# Exploring a nanobody interface with ribonuclease VapC

VapC is the RNA-cleaving toxin of a prokaryotic toxin–antitoxin system. The site considered here is mostly helical and mixes nonpolar patches with charged side chains.

Target: MIVDTSFVLDVIDGVEAAAEKEQALESDGVPLVIPSMTLLELYIGVGKVAQTQAERRRAEGVLASYPVADLTPSVARRAGRLLGEQMADGPDGDGPGIGKGDAAIAATALERDEPVLAADRHYEQIPGVTVETYR

Starting nanobody: QVQLQESGGGLVQAGGSLRLSCAASGSIPRLLIMGWYRQAPGKQRELVAVILRRMTRYADSVKGRFTISRDNAKNTVYLQMDSLRPEDTAVYYCNAHTYSNIFEEYWGQGTQVTVSS

The predicted pose of the binder on its target:
């Protein structure tokens, strides 16, 4: 199960739906894996907003609970192709509704043949991506 | 596209309080950092406060007097301003940007706060 940044932030914030989903998946023996892009996105927020060491340590403590999937050259190539193809096929300036972060997360999930655990289903715009929601 | 609408500005006496609100509408991104900036006449715009979930950052000049909070259900951020001083007089701007596209920022039109001595 590949987690996106919204799920990780909801776990950090103690959102009940995220905690219940995490517990259910752990009880079923389904590993939760942080893609490196989710890690990058989380630390942009920490870098801009966290003012105290306690806030930084809380985020780090949650992250330490999960294995990380690398942004490998293979994942990067797939992510770049997915985004580039959508830009070529997409309507004028509006785009496909996904960004570079979404493409990298989706590519990680596709290479591992795992669903994305997310707050909404926007990753389903990418062919072959399965989404599991928790709220 | 995100649209930001501020409210709650006005005239207040020194030592008084105001609460600013900023509602986000439109296609709300899954990841949104929100905050407040201010610009006094003849000065550069400066960060007042920023929030992501429960994490916050304040300018040193407002720490202990101002409190930022967010209601995720309403996509609204608040700035509670207490113990106001004449030097807090400025146009206050709501700001937001996404995690997946940091160079895309969204700004409100601004709301005037005037603190009389």
């Amino acid at each position: 199960m590949i987690v996106d940044t919204s799920f990780v932030l909801d776990v950090i914030d103690g959102v009940e739906a995220a905690a219940e989903k995490e517990q259910a998946l752990e009880s079923d023996g389904v590993p939760l894996v942080i893609p490196s892009m989710t890690l990058l996105e989380l630390y942009i927020g920490v870098g801009k907003v966290a003012q105290t060491q306690a806030e930084r340590r809380r985020a780090e403590g949650v992250l330490a609970s999960y294995p990380v999937a690398d942004l490998t050259p293979s994942v990067a190539r797939r992510a770049g192709r997915l985004l580039g193809e959508q830009m070529a096929d997409g309507p004028d300036g509006d785009g496909p509704g996904i960004g570079k972060g979404d493409a990298a997360i989706a590519a990680t999930a596709l290479e591992r043949d795992e669903p994305v655990l997310a707050a909404d289903r926007h990753y389903e715009q990418i062919p072959g991506v399965t989404v599991e929601t928790y709220r | 596209q995100v649209q930001l609408q501020e409210s709650g500005g006005g005239l207040v006496q020194a030592g008084g309080s105001l609460r600013l609100s900023c509602a986000a509408s439109g296609s709300i991104p899954r990841l949104l950092i929100m905050g407040w900036y201010r610009q006094a006449p003849g000065k550069q715009r400066e960060l007042v406060a920023v929030i992501l979930r429960r994490m916050t950052r304040y300018a040193d000049s407002v720490k202990g007097r101002f409190t930022i909070s967010r209601d995720n259900a309403k996509n609204t951020v608040y700035l509670q301003m207490d113990s106001l001083r004449p030097e807090d007089t400025a146009v206050y701007y709501c700001n937001a940007h996404t995690y997946s596209n940091i160079f895309e920022e969204y700004w409100g039109q601004g709301t005037q706060v005037t603190v009389s001595s």

All structures and outcomes below are computed predictions, not laboratory measurements. Residues are numbered sequentially along each chain, not by an antibody scheme. Mutations are always in the binder, and each trial starts from the running best, which changes only where stated.

## Trial 1

Val50 in CDR2 touches target Val49, while Tyr99 in CDR3 meets target Thr5, Leu9, Glu41 and Gly45. Is V50I+Y99K expected to increase affinity?

Result: No real change is expected. Ile50 adds contact with target Lys48, and Lys99 forms salt bridges with target Glu41 and Asp102 but leaves Leu9 and Gly45. Charge pairing may offset lost packing.

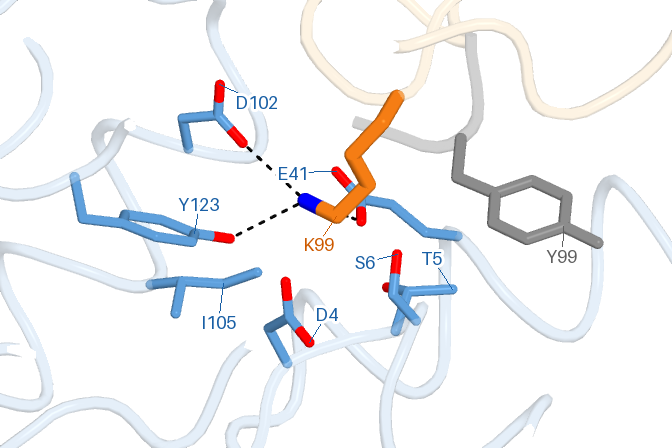
Y99K near target Glu41 and Asp102, with the old side chain gray, the new one orange and target residues blue. In every panel, a dashed line is a polar contact in that particular model; the text goes by what most predictions agree on, which may be fewer bonds.

## Trial 2

Leu32 in CDR1 has no consistent target contact. Would you expect L32Y to loosen the binder's hold?

Result: No, the predicted hold tightens, and L32Y is kept. Tyr32 lies against target Thr5, Leu9, Glu41 and Gly45 and hydrogen-bonds to the Glu41 backbone. Its ring probably fills unused space, anchored by the hydroxyl.

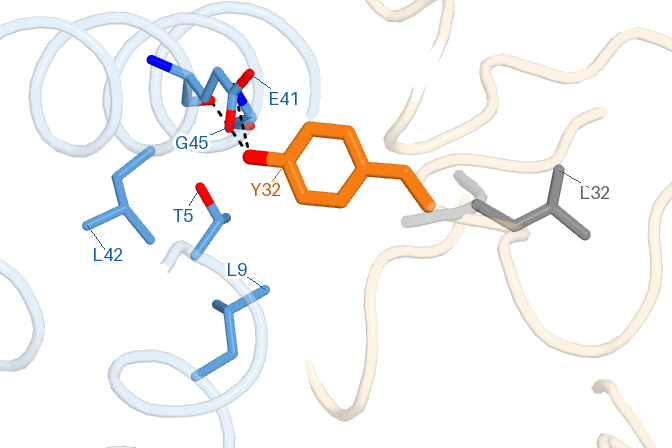
L32Y with target Thr5, Leu9, Glu41 and Gly45.

## Trial 3

Met55 in CDR2 rests against target Ala50 and Glu55. What's the verdict on M55I?

Result: Unfavorable, with much weaker predicted binding. Ile55 touches target Val49 instead. The shorter, branched side chain apparently lacks methionine's reach.

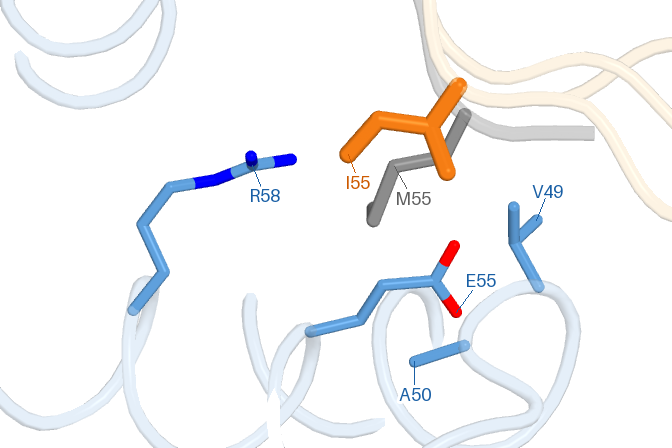
M55I with target Val49, Ala50 and Glu55.

## Trial 4

Leu52 in CDR2 covers target Gly45 and Val49. Is L52K bad news for binding?

Result: Yes, the prediction is far worse. No reliable pose emerges, so new contacts are unknown. Burying a charge against this nonpolar patch is probably costly.

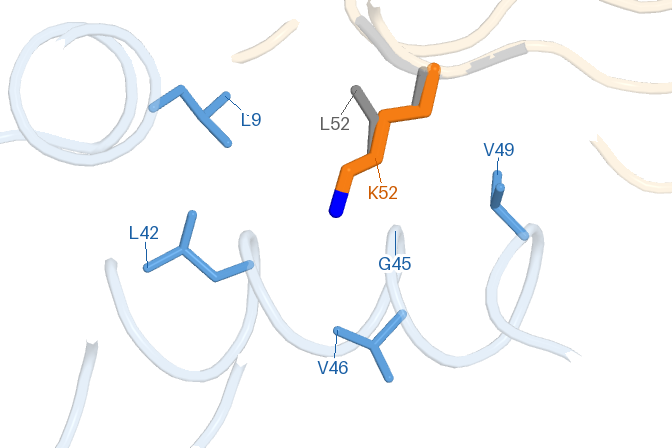
L52K with target Leu9, Gly45 and Val49.

## Trial 5

Ile33 in CDR1 contacts target Lys48 and Val49, while Ser100 in CDR3 grazes target Gly99, Lys100 and Asp102. How does I33T+S100Y look?

Result: Poor; modelled binding deteriorates. Thr33 hydrogen-bonds to target Lys48 but loses Val49, and Tyr100 reaches target Gly97 and Ile98. Either lost nonpolar contact or added bulk could be responsible.

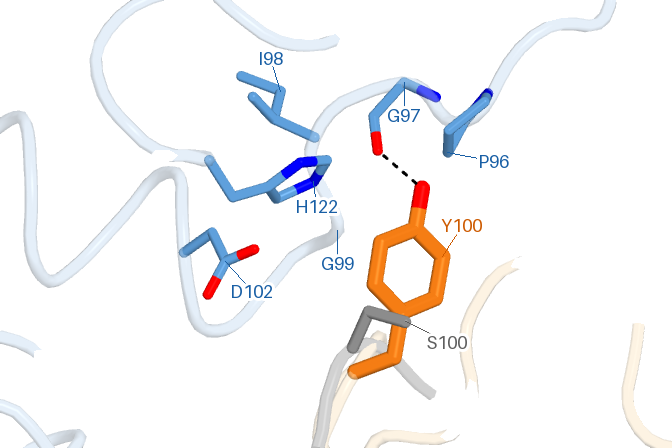
S100Y with target Gly97, Ile98 and Gly99.

## Trial 6

Asn95 in CDR3 hydrogen-bonds to target Lys48. Does the N95D variant bind less or more avidly than the running best?

Result: About equally avidly, by prediction. Asp95 makes a salt bridge with that lysine, but the cost of stripping water from the charges may cancel the gain.

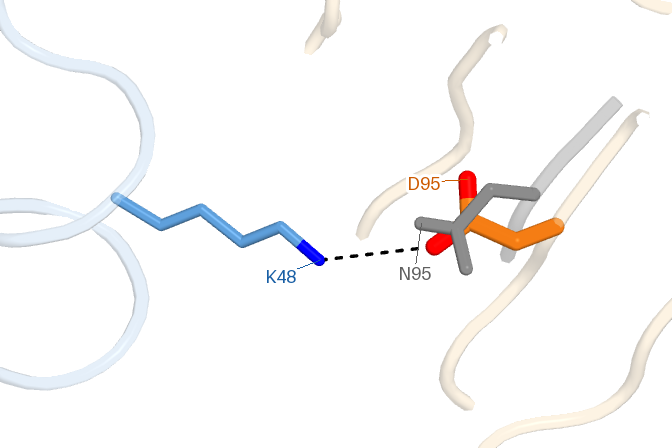
N95D with target Lys48.

## Trial 7

In CDR3, His97 hydrogen-bonds to target Lys48, and Phe103 contacts target Met37, Leu40, Ile44 and Lys100. Is H97N+F103W expected to increase affinity?

Result: No, it is expected to stay about level. Asn97 has no consistent contact, and Trp103 retains only target Leu40 and Ile44. The lost contacts seem dispensable or compensated for.

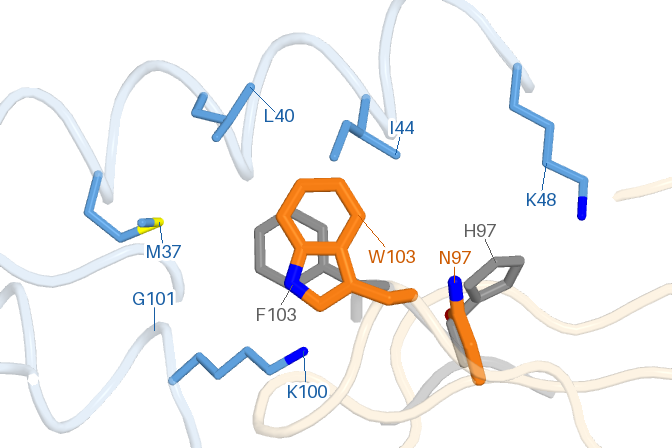
H97N+F103W with target Leu40, Ile44 and Lys48.

## Trial 8

Binder Tyr32 hydrogen-bonds to the backbone of target Glu41, and binder Leu52 covers target Gly45 and Val49. Would you expect Y32F+L52G to loosen the hold?

Result: Yes, the predicted hold loosens greatly. The binder cannot be placed with confidence. Losing the hydroxyl, the leucine side chain or both could explain this.

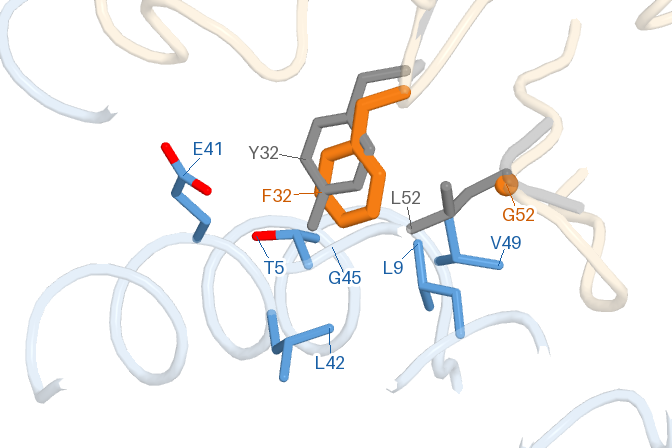
Y32F+L52G with target Glu41, Gly45 and Val49.

## Trial 9

Pro29 in CDR1 makes no lasting contact, while Arg53 in CDR2 touches target Leu9 and forms salt bridges with Asp10 and Asp13. What's the verdict on P29S+R53G?

Result: Favorable, with stronger predicted binding, and both mutations carry forward. Ser29 stays unengaged, Gly53 only brushes target Asp13, and binder Leu52 gains target Leu9. Since salt bridges disappear, the contacts explain this poorly; the loops may settle more comfortably.

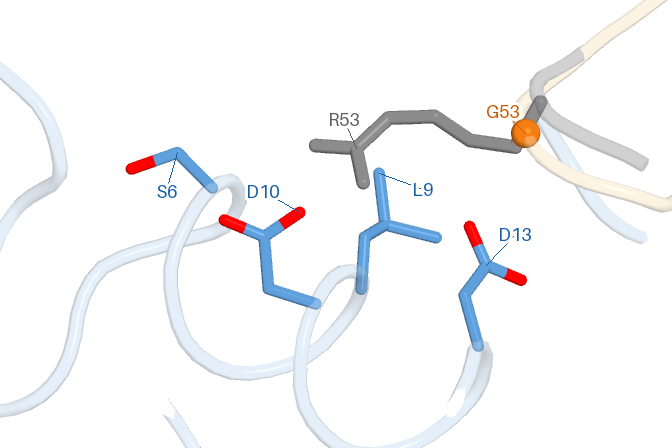
R53G with target Leu9, Asp10 and Asp13.

## Trial 10

Binder Ile33 sits against target Lys48 and Val49. Is I33L bad news for binding?

Result: Yes, computed binding falls sharply. Leu33 keeps target Lys48 but loses Val49, and binder Met55 slips off target Ala50 and Glu55. Isoleucine's branching pattern probably helps seat the neighboring loop.

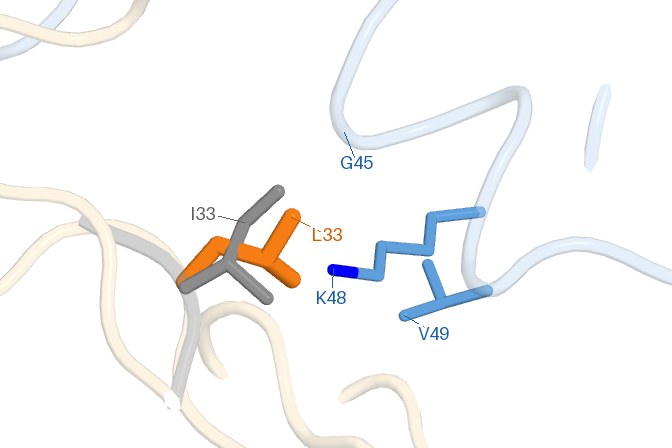
I33L with target Gly45, Lys48 and Val49.

## Trial 11

Arg30 in CDR1 now lies near target Arg135, another positive charge. How does R30V look?

Result: Poor; predicted binding declines. Val30 only skims target Ala119, Asp120 and Arg135. Arginine's attraction to nearby acidic residues may outweigh the repulsion, though the contacts here do not show it.

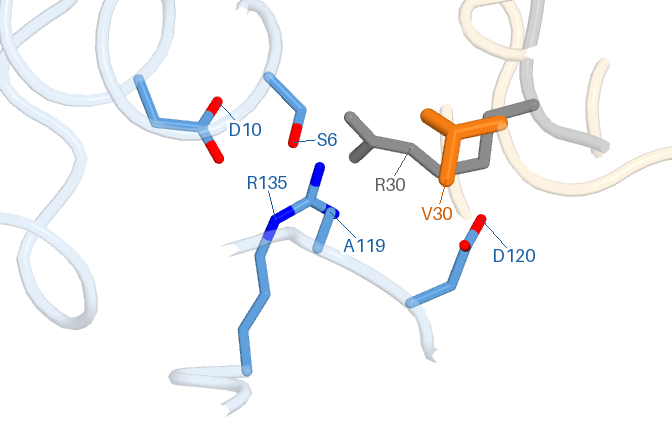
R30V with target Ala119, Asp120 and Arg135.

## Trial 12

Ser27 in CDR1 touches target Pro96, and binder Met55 touches target Ala50 and Glu55. Does S27V+M55I bind less or more avidly than the running best?

Result: Far less avidly, by prediction. Val27 loses its contact, and Ile55 again shifts to target Val49. Trial 3 suggests that M55I alone could account for the drop.

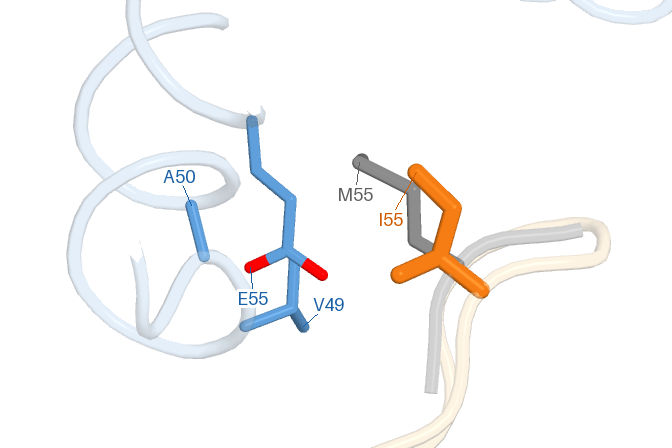
M55I with target Val49, Ala50 and Glu55.

## Trial 13

Binder Ser100 shares a backbone hydrogen bond with target Gly99, while binder Phe103 contacts target Met37, Leu40, Ile44 and Lys100. Is S100G+F103V expected to increase affinity?

Result: Yes, an increase is expected, and both mutations are kept. The Gly100 backbone hydrogen-bonds to target Glu41, Gly101 and Asp102, while Val103 retains target Ile44. Binder Arg30 gains salt bridges with target Asp102 and Asp120. Together, the smaller residues may let CDR3 sit closer.

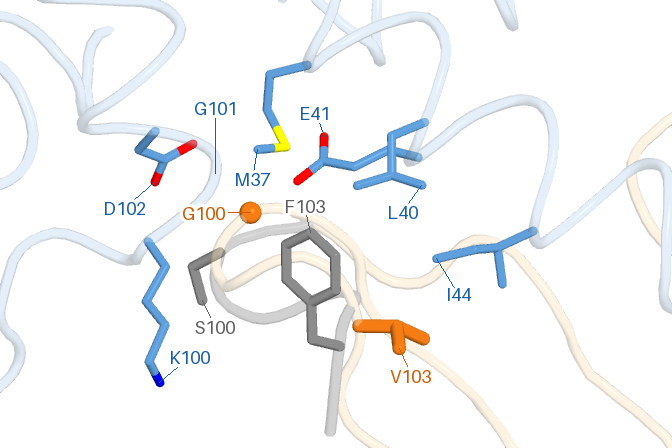
S100G+F103V with target Glu41, Ile44, Gly101 and Asp102.

## Trial 14

Binder Tyr99 lies against target Thr5, Ser6, Leu9 and Glu41. Would you expect Y99W to loosen the hold?

Result: No, the modelled hold is essentially unchanged. Trp99 trades target Leu9 for Asp4 and keeps the rest, suggesting room for either ring.

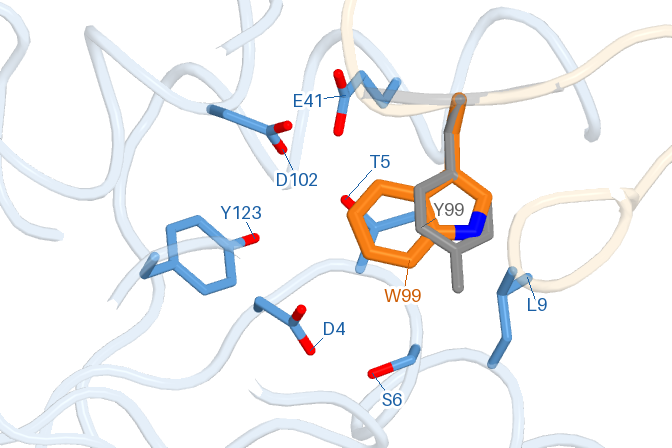
Y99W with target Asp4, Thr5, Leu9 and Glu41.

## Trial 15

In CDR2, Leu52 contacts target Leu9, Gly45 and Val49, and Arg57 contacts target Val49 and Gln51. What's the verdict on L52I+R57W?

Result: Unfavorable, with much weaker predicted binding. Trp57 keeps the same partners, but Ile52 loses target Leu9, and binder Ile33 and Met55 lose target Val49 and Ala50, respectively. Either mutation might disturb the seating of CDR2.

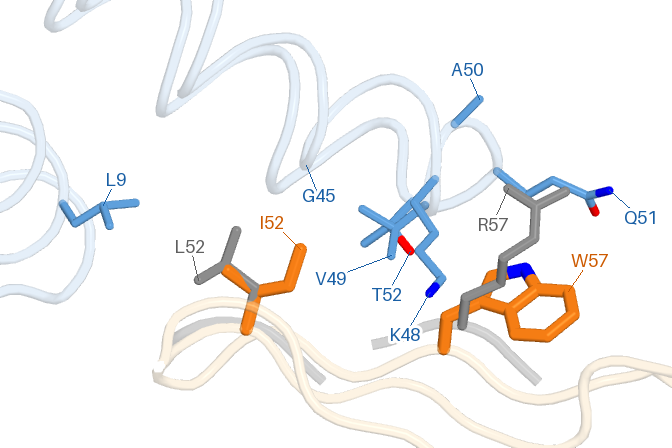
L52I+R57W with target Leu9, Val49 and Gln51.

## Trial 16

Binder Tyr32 touches target Leu9 and hydrogen-bonds to the Glu41 backbone, while Ile102 in CDR3 meets target Met37, Leu40 and Lys100. How does Y32W+I102L look?

Result: Poor; computed binding weakens. Trp32 touches more residues but lacks the hydrogen bond, and Leu102 loses target Leu40. Either loss may matter.

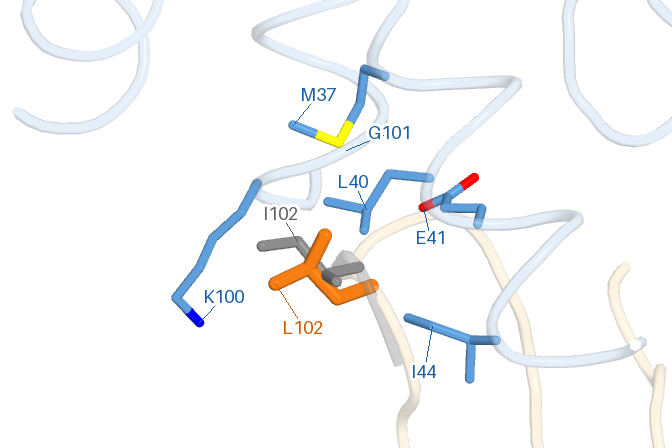
I102L with target Met37, Leu40 and Lys100.

## What this target wants

The best design comes from trial 13 and carries P29S+L32Y+R53G+S100G+F103V. It is predicted to bind far better than the start, with a confidently modelled interface.

Final nanobody: QVQLQESGGGLVQAGGSLRLSCAASGSISRLYIMGWYRQAPGKQRELVAVILGRMTRYADSVKGRFTISRDNAKNTVYLQMDSLRPEDTAVYYCNAHTYGNIVEEYWGQGTQVTVSS

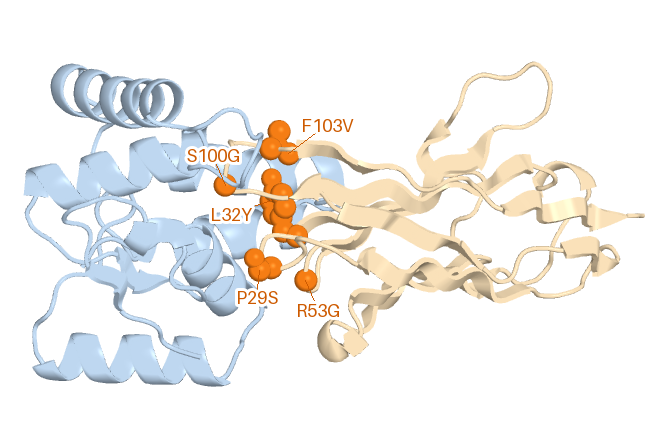
The final complex, with the target pale blue, the binder pale orange and side chains that differ from the start as orange spheres.

The predictions favor closely fitting nonpolar side chains around target Gly45, Val49 and Ala50, supplied by binder Ile33, Leu52 and Met55. They also favor binder Tyr32 reaching the backbone of target Glu41, and binder Arg30 near target Asp102 and Asp120. Smaller loop residues help in the pairs tested: Ser29 with Gly53, and Gly100 with Val103.

Binder positions 95 and 99 appear more tolerant, and new salt bridges there bring no predicted gain in the variants tried. Above all, the predictions argue against a positive charge at binder position 52 and against seemingly conservative swaps such as I33L and M55I, where shape and reach appear to matter as much as hydrophobicity.